Scientist: The target is a DUF952 domain-containing protein from Alphaproteobacteria: MIENTPEFVYRLASAEEWRQAQETGALPRRDIDVKDGYFHLSTREQALKTARLHFAGATDLVALEIPLAAIADKVKFELAPKRGEAFPHYHGDLLSSHVRKAIRLEPNGAAFSFGGDQ

The starting binder is a nanobody, numbered sequentially along its chain: EVQLLESGGGLVQAGDSLRLSCAASGRTPSIVAMGWFRQAPGKEREFVAAIFLYGDFTYYADSVKGRFTISRDNAKNTVYLQMNSLKPEDTAIYYCAAARAFPIGTAGKAGLYDYWGQGTQVTVSS

The predicted pose of the binder on its target:
């Protein structure tokens, strides 16, 4: 058993993407996911920076919270050199049933915070 | 290319401790995990321990839990295996390995490691 892993990982999505995934049962792959062959996920802290860097100005952004234990058998942490961090990559199909809850990311200028966090 | 150099092996008595070191050189920013495997004469290579270099994820074989501790010093590109309460069955050649990915579900599989050292002998006499 691997020790000290995070309990959750996150997929950033629009509220509409999440609504559609609940109907179809599956999260869509973005162009980068198709190109790379896996879903790009984040730890909690990584998710906020990714939102600021790539989703600035979004008003409908959610963080889909996924227990790592639910998908662990196909998760690999790999280096993103420009970020200087290793990120969780999920090599399976990401299902709506993997998601524990959707947390609104609240914009504050160019930054974001998890909804309900104080 | 990453090169791995093990050190710290030797001959000890049962109950003793040893600390193995593995220094990585070359294109080391490309690796995210390092670990240890071992091979006793006439046996297949088996996993011992692994550590994620960008956090504190660790994984141990059941046979060494509580006796062995893996740790890292990223400034020196080095990982360590502290081996306490050594037993004759720990006798083996110990190999350092490094990987470009840290697989959560299968960190103990040798095929997931991209780079290997030449090994260091540990012999535990009764």
């Amino acid at each position: 058993m691997i020790e000290n892993t995070p309990e959750f990982v996150y997929r950033l999505a629009s509220a509409e993407e999440w609504r559609q995934a609940q109907e179809t049962g599956a999260l869509p792959r973005r162009d980068i996911d198709v190109k790379d062959g896996y879903f790009h996920l984040s730890t909690r802290e990584q998710a906020l920076k990714t939102a600021r860097l790539h989703f600035a100005g979004a008003t409908d952004l959610v963080a889909l919270e996924i227990p790592l234990a639910a998908i662990a058998d196909k998760v690999k942490f790999e280096l993103a050199p420009k970020r200087g961090e290793a990120f969780p990559h999920y090599h399976g199909d990401l299902l709506s049933s993997h998601v524990r809850k959707a947390i609104r990311l609240e914009p504050n200028g160019a930054a974001f915070s998890f909804g309900g966090d104080q | 290319e990453v090169q791995l150099l093990e050190s710290g092996g030797g001959l000890v008595q049962a109950g003793d401790s040893l600390r193995l070191s593995c220094a990585a050189s070359g294109r080391t920013p490309s690796i995210v995990a390092m670990g240890w495997f071992r091979q006793a004469p006439g046996k297949e290579r088996e996993f011992v321990a692994a550590i994620f270099l960008y956090g504190d994820f660790t994984y141990y074989a059941d046979s060494v839990k509580g006796r062995f501790t893996i740790s890292r010093d990223n400034a020196k590109n080095t990982v360590y295996l502290q081996m306490n309460s050594l037993k004759p069955e720990d006798t083996a050649i110990y190999y350092c390995a490094a990987a470009r990915a840290f697989p959560i579900g299968t960190a103990g599989k040798a095929g997931l490691y991209d780079y290997w050292g030449q090994g260091t002998q540990v012999t535990v006499s009764s």

Where do they meet?

Colleague: The binder's CDR2 lies along target M1 to P6 and reaches F77, L79 and A86. Its CDR3 makes backbone hydrogen bonds with target A72, V75 and F77. Every structure and every gain, loss or tie here is a computational estimate, not a measurement.

Scientist: Binder F52 rests against target F77 and A86. What does F52→I do to complex formation?

Colleague: Formation is predicted to be disfavoured. I52 keeps target F77 but loses A86, and the pose shifts. Binder V32 and F57 find new partners, but V32 and Y54 leave target L79, and binder D56 loses its hydrogen bond to target N4. The broad ring probably helps seat CDR2.

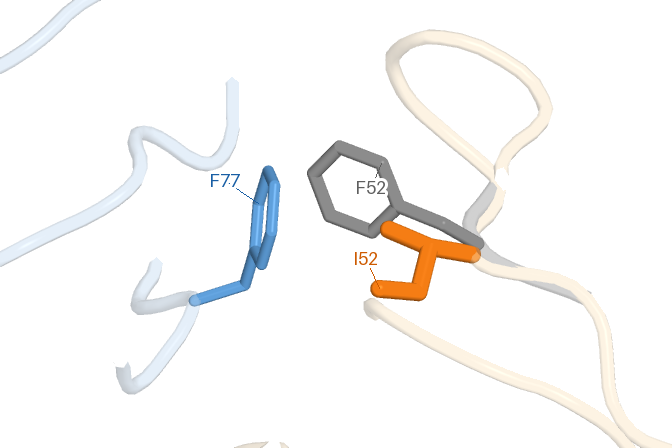
F52→I beside target F77, with the old side chain gray, the new one orange and target residues blue. Only one of the repeated predictions is pictured each time, with dashes for its possible hydrogen bonds; only those that persist from model to model count as bonds in the text.

Scientist: Binder P103 grazes target I2, V75 and K76. How does P103→L fare against the current lead, still the starting design?

Colleague: It is predicted to fare far worse, with no reliable placement on the target. Proline's rigid ring may shape CDR3 so that its neighbours can hydrogen-bond to the target backbone.

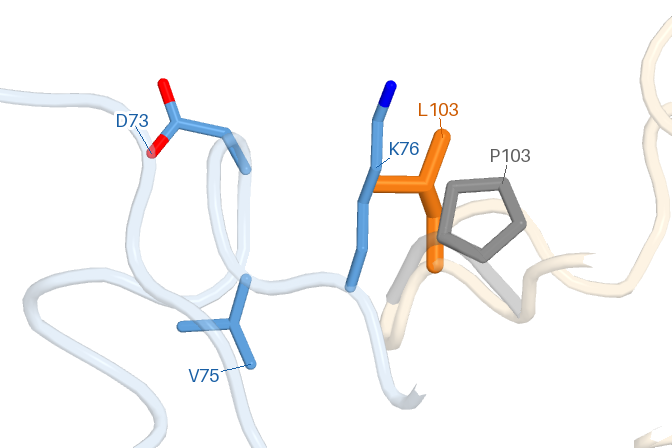
P103→L near target D73, V75 and K76.

Scientist: F52→Y/D56→Y changes the ring against target F77 and A86 and the aspartate touching target N4. Is complex formation favoured or disfavoured?

Colleague: Strongly disfavoured in the prediction, and no dependable pose emerges. An added hydroxyl at 52 or extra bulk at 56 could crowd the interface, but their effects can't be separated.

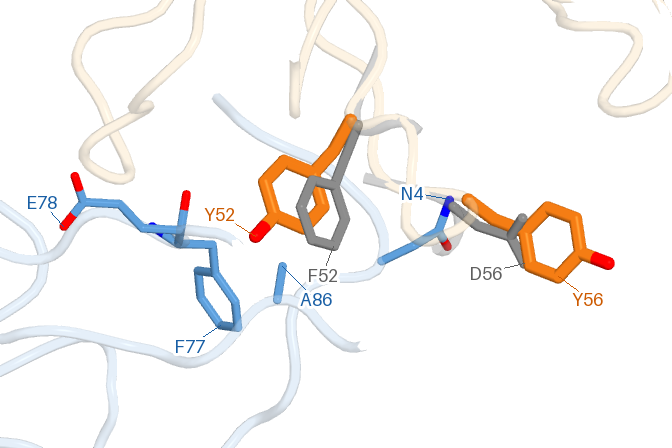
F52→Y/D56→Y overlaid on the earlier pose, with target N4, F77, E78 and A86.

Scientist: Binder F102 touches target I2 and pairs its backbone with target F77. What do you expect from F102→Y?

Colleague: Complex formation is predicted to be heavily disfavoured, leaving the arrangement uncertain. Tyrosine adds only a hydroxyl, which may be costly to bury in these nonpolar surroundings.

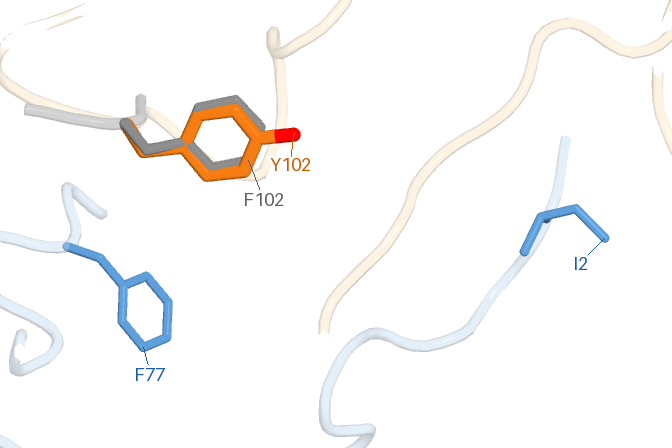
F102→Y with target I2 and F77.

Scientist: How does F102→M compare with the current lead, replacing that same ring beside target I2?

Colleague: It fares far worse computationally, again without a trustworthy pose. Methionine is hydrophobic but flexible. Taken with tyrosine, this suggests the position needs a flat, wholly nonpolar ring.

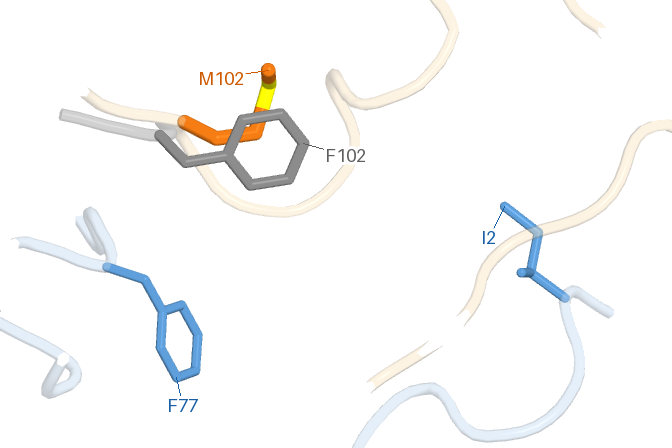
F102→M with target I2 and F77.

Scientist: Binder I104 nestles among target I2, A72, V75 and F77, while binder A107 just brushes I2. Does I104→M/A107→Y favour the complex?

Colleague: It is predicted to disfavour it greatly. No clear pose shows why. Methionine might fit the hydrophobic patch poorly, or tyrosine might be too large.

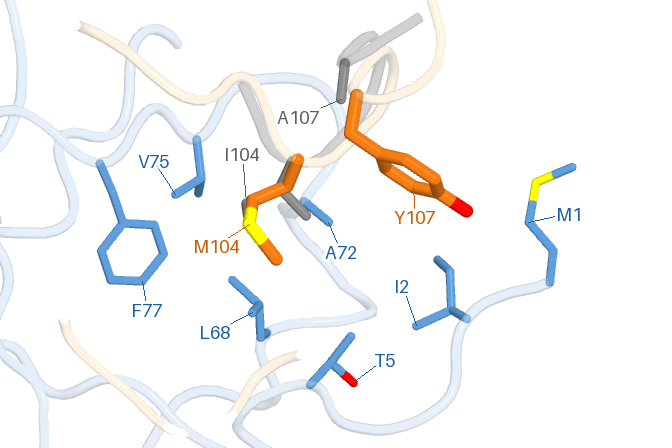
I104→M/A107→Y amid target residues including I2, L68, V75 and F77.

Scientist: Binder A101 contacts target K76 and E78, and binder P103 skims K76 too. Predict the effect of A101→S/P103→N.

Colleague: Formation is predicted to be strongly disfavoured, with no settled binding mode. Losing proline could loosen the loop, although this mutant alone can't assign blame.

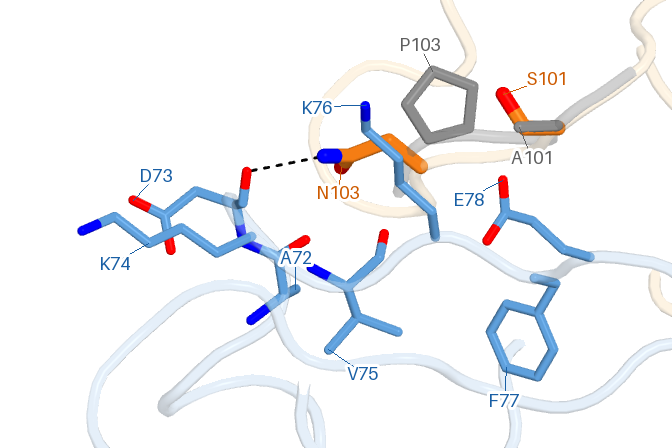
A101→S/P103→N along target A72 to E78.

Scientist: Binder D56 hydrogen-bonds to target N4, and binder G105 to the backbone of target A72. How does D56→E/G105→L fare?

Colleague: Worse, by prediction, and its contacts are uncertain. Leucine may be too bulky so near the target backbone, or the longer glutamate may disturb CDR2.

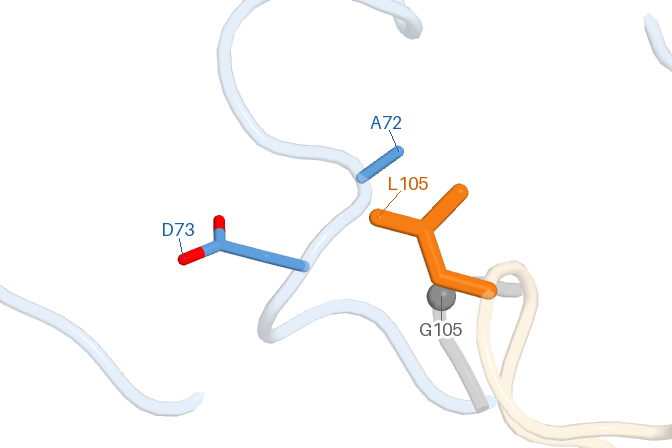
G105→L beside target A72 and D73.

Scientist: Binder G55 and L112 have no lasting contact with the target. Is formation favoured or disfavoured by G55→D/L112→E?

Colleague: Sharply disfavoured, as modelled, with no credible pose. Contacts don't explain it. Replacing glycine might strain the CDR2 turn, or added negative charge might be repelled by this acidic site.

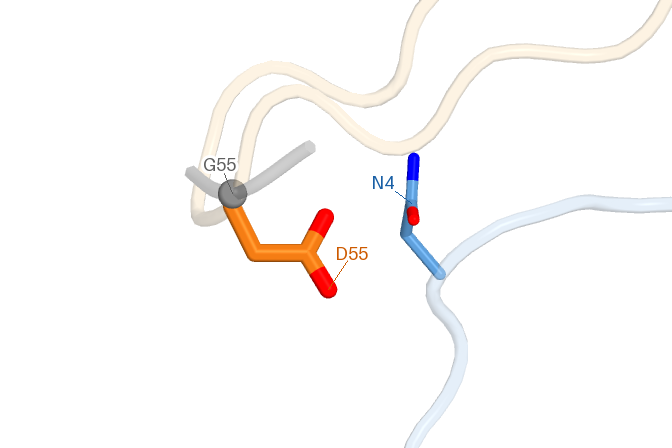
G55→D overlaid on the earlier pose, near target N4.

Scientist: Binder A107 only brushes target I2. What does A107→V do to complex formation?

Colleague: Formation is predicted to be favoured, and this mutant becomes the current lead. V107 now sits against target I2. Its two extra methyl groups probably fill a small hydrophobic gap.

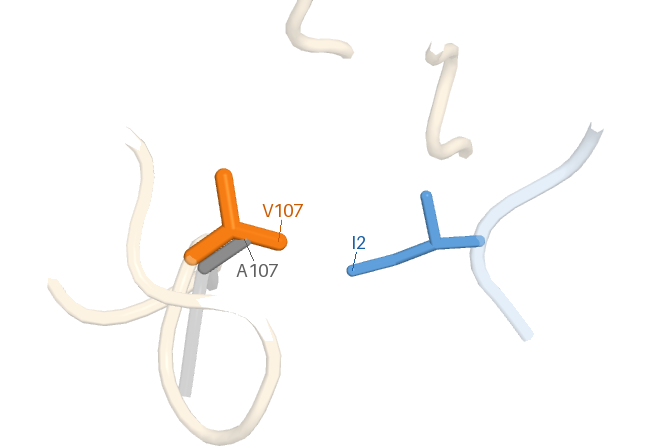
A107→V beside target I2.

Scientist: Binder I104 touches target I2, A72, V75 and F77. With V107 kept, how does I104→L fare?

Colleague: It is predicted to fare better and becomes the current lead. L104 retains those contacts and its backbone bond to target V75, and also reaches target L68. Binder P103 settles against target K76, though binder G105 loses its bond to target A72. Leucine branches farther from the backbone, which likely places its bulk deeper in the patch.

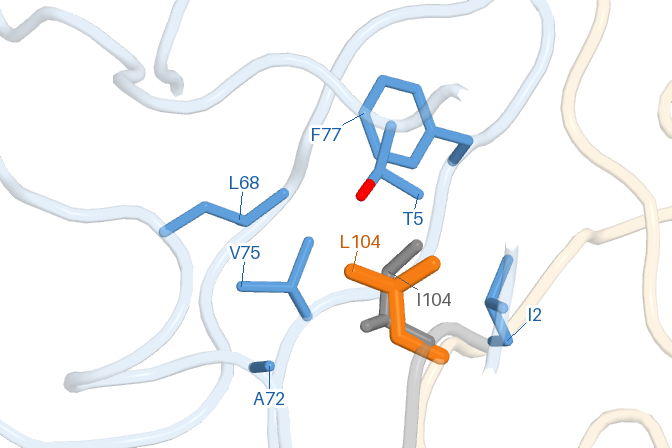
I104→L among target I2, T5, L68, A72, V75 and F77.

Scientist: Binder A101 now leans on target E78. Does A101→S alone favour or disfavour the complex?

Colleague: Neither; predicted formation is about the same, so the current lead keeps alanine. S101 still touches target E78, while a salt bridge between binder K65 and target E3 disappears. Serine seems tolerated, which points toward P103→N in the earlier pair, although the background differs.

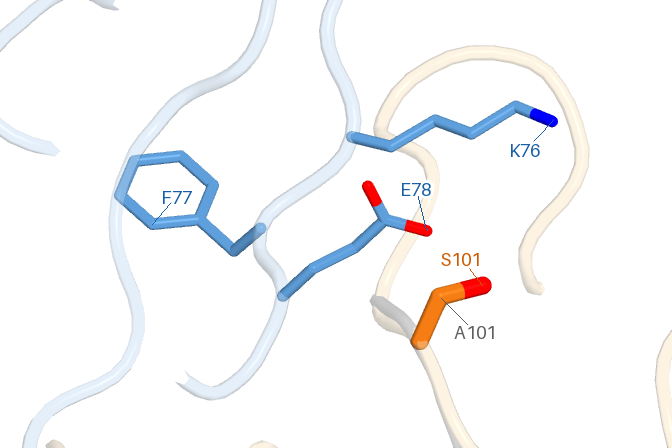
A101→S with target K76, F77 and E78.

Scientist: Binder A101 and P103 meet target E78 and K76 respectively. What is the prediction for A101→G/P103→L?

Colleague: Formation is expected to be greatly disfavoured, with no reliable pose. Both changes could make CDR3 more flexible. Glycine's share is unknown, but P103→L is damaging by itself in the starting design.

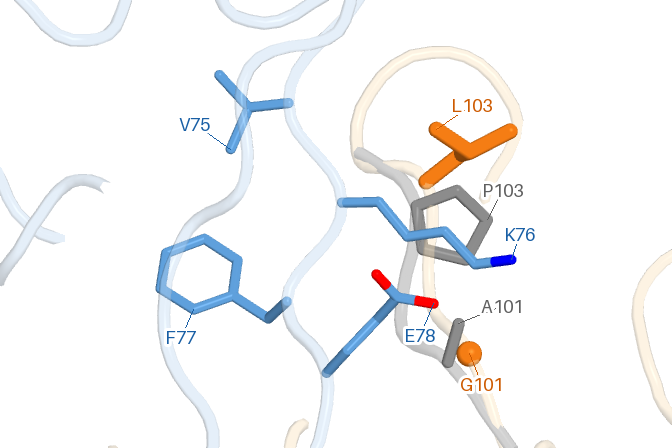
A101→G/P103→L along target V75 to E78.

Scientist: Binder P29 grazes target L79, and binder G105 now only skims target A72 and D73. How does P29→S/G105→A fare?

Colleague: It fares better in the prediction, and both changes join the current lead. A105 rests against target D73, S29 still only grazes target L79, and binder K65 loses its salt bridge to target E3. Alanine's methyl plausibly adds a snug contact, but neither change is tested alone.

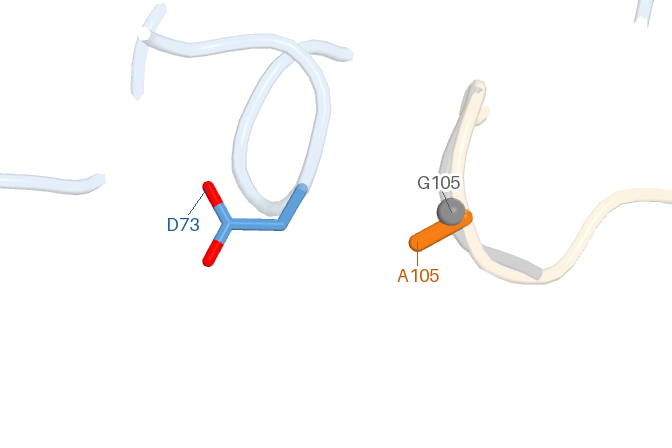
G105→A beside target D73.

Scientist: Binder L104 contacts target I2, L68, A72, V75 and F77. Is formation favoured or disfavoured by L104→I?

Colleague: Disfavoured, as computed, so leucine stays. I104 loses target L68 while keeping the rest, supporting the idea that reaching L68 matters.

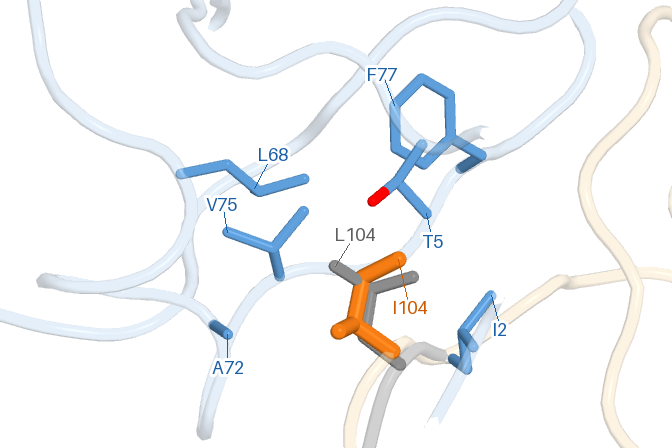
L104→I among target I2, T5, L68, A72, V75 and F77.

Scientist: Which design is best overall?

Colleague: The one carrying P29→S/I104→L/G105→A/A107→V. It is predicted to be far better than the start, with a confidently modelled interface. Its sequence is: EVQLLESGGGLVQAGDSLRLSCAASGRTSSIVAMGWFRQAPGKEREFVAAIFLYGDFTYYADSVKGRFTISRDNAKNTVYLQMNSLKPEDTAIYYCAAARAFPLATVGKAGLYDYWGQGTQVTVSS

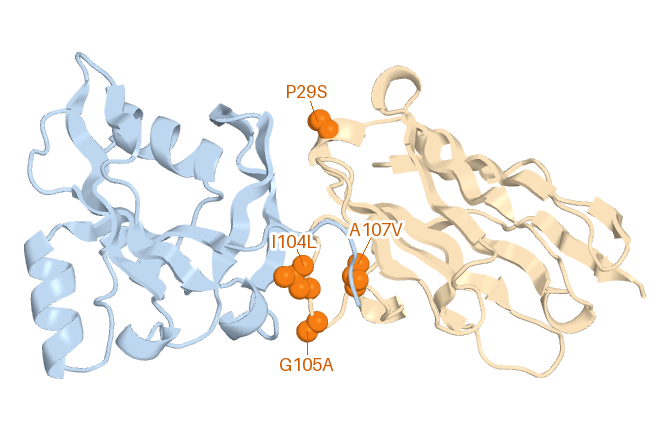
The final complex, with the target pale blue, the binder pale orange and side chains differing from the start as orange spheres.

Scientist: What does this target want from a binder?

Colleague: The predictions favour closely fitted hydrophobic side chains around target I2 and F77, supported by backbone pairing from binder T58, F102 and L104 to target E3, F77 and V75 respectively. In CDR2, aromatic F52, Y54, F57 and Y59 cover the target's N-terminus and its F77, L79 and A86 surface.

In CDR3, they favour phenylalanine at 102, proline at 103, leucine at 104 and a compact valine at 107. Small residues suit 101 and apparently 105. They argue against replacing binder F52, F102 or P103, even with fairly similar residues. Less certainly, since the evidence comes from paired changes, they discourage bulky side chains at 56, 105 and 107 and added acids at 55 and 112.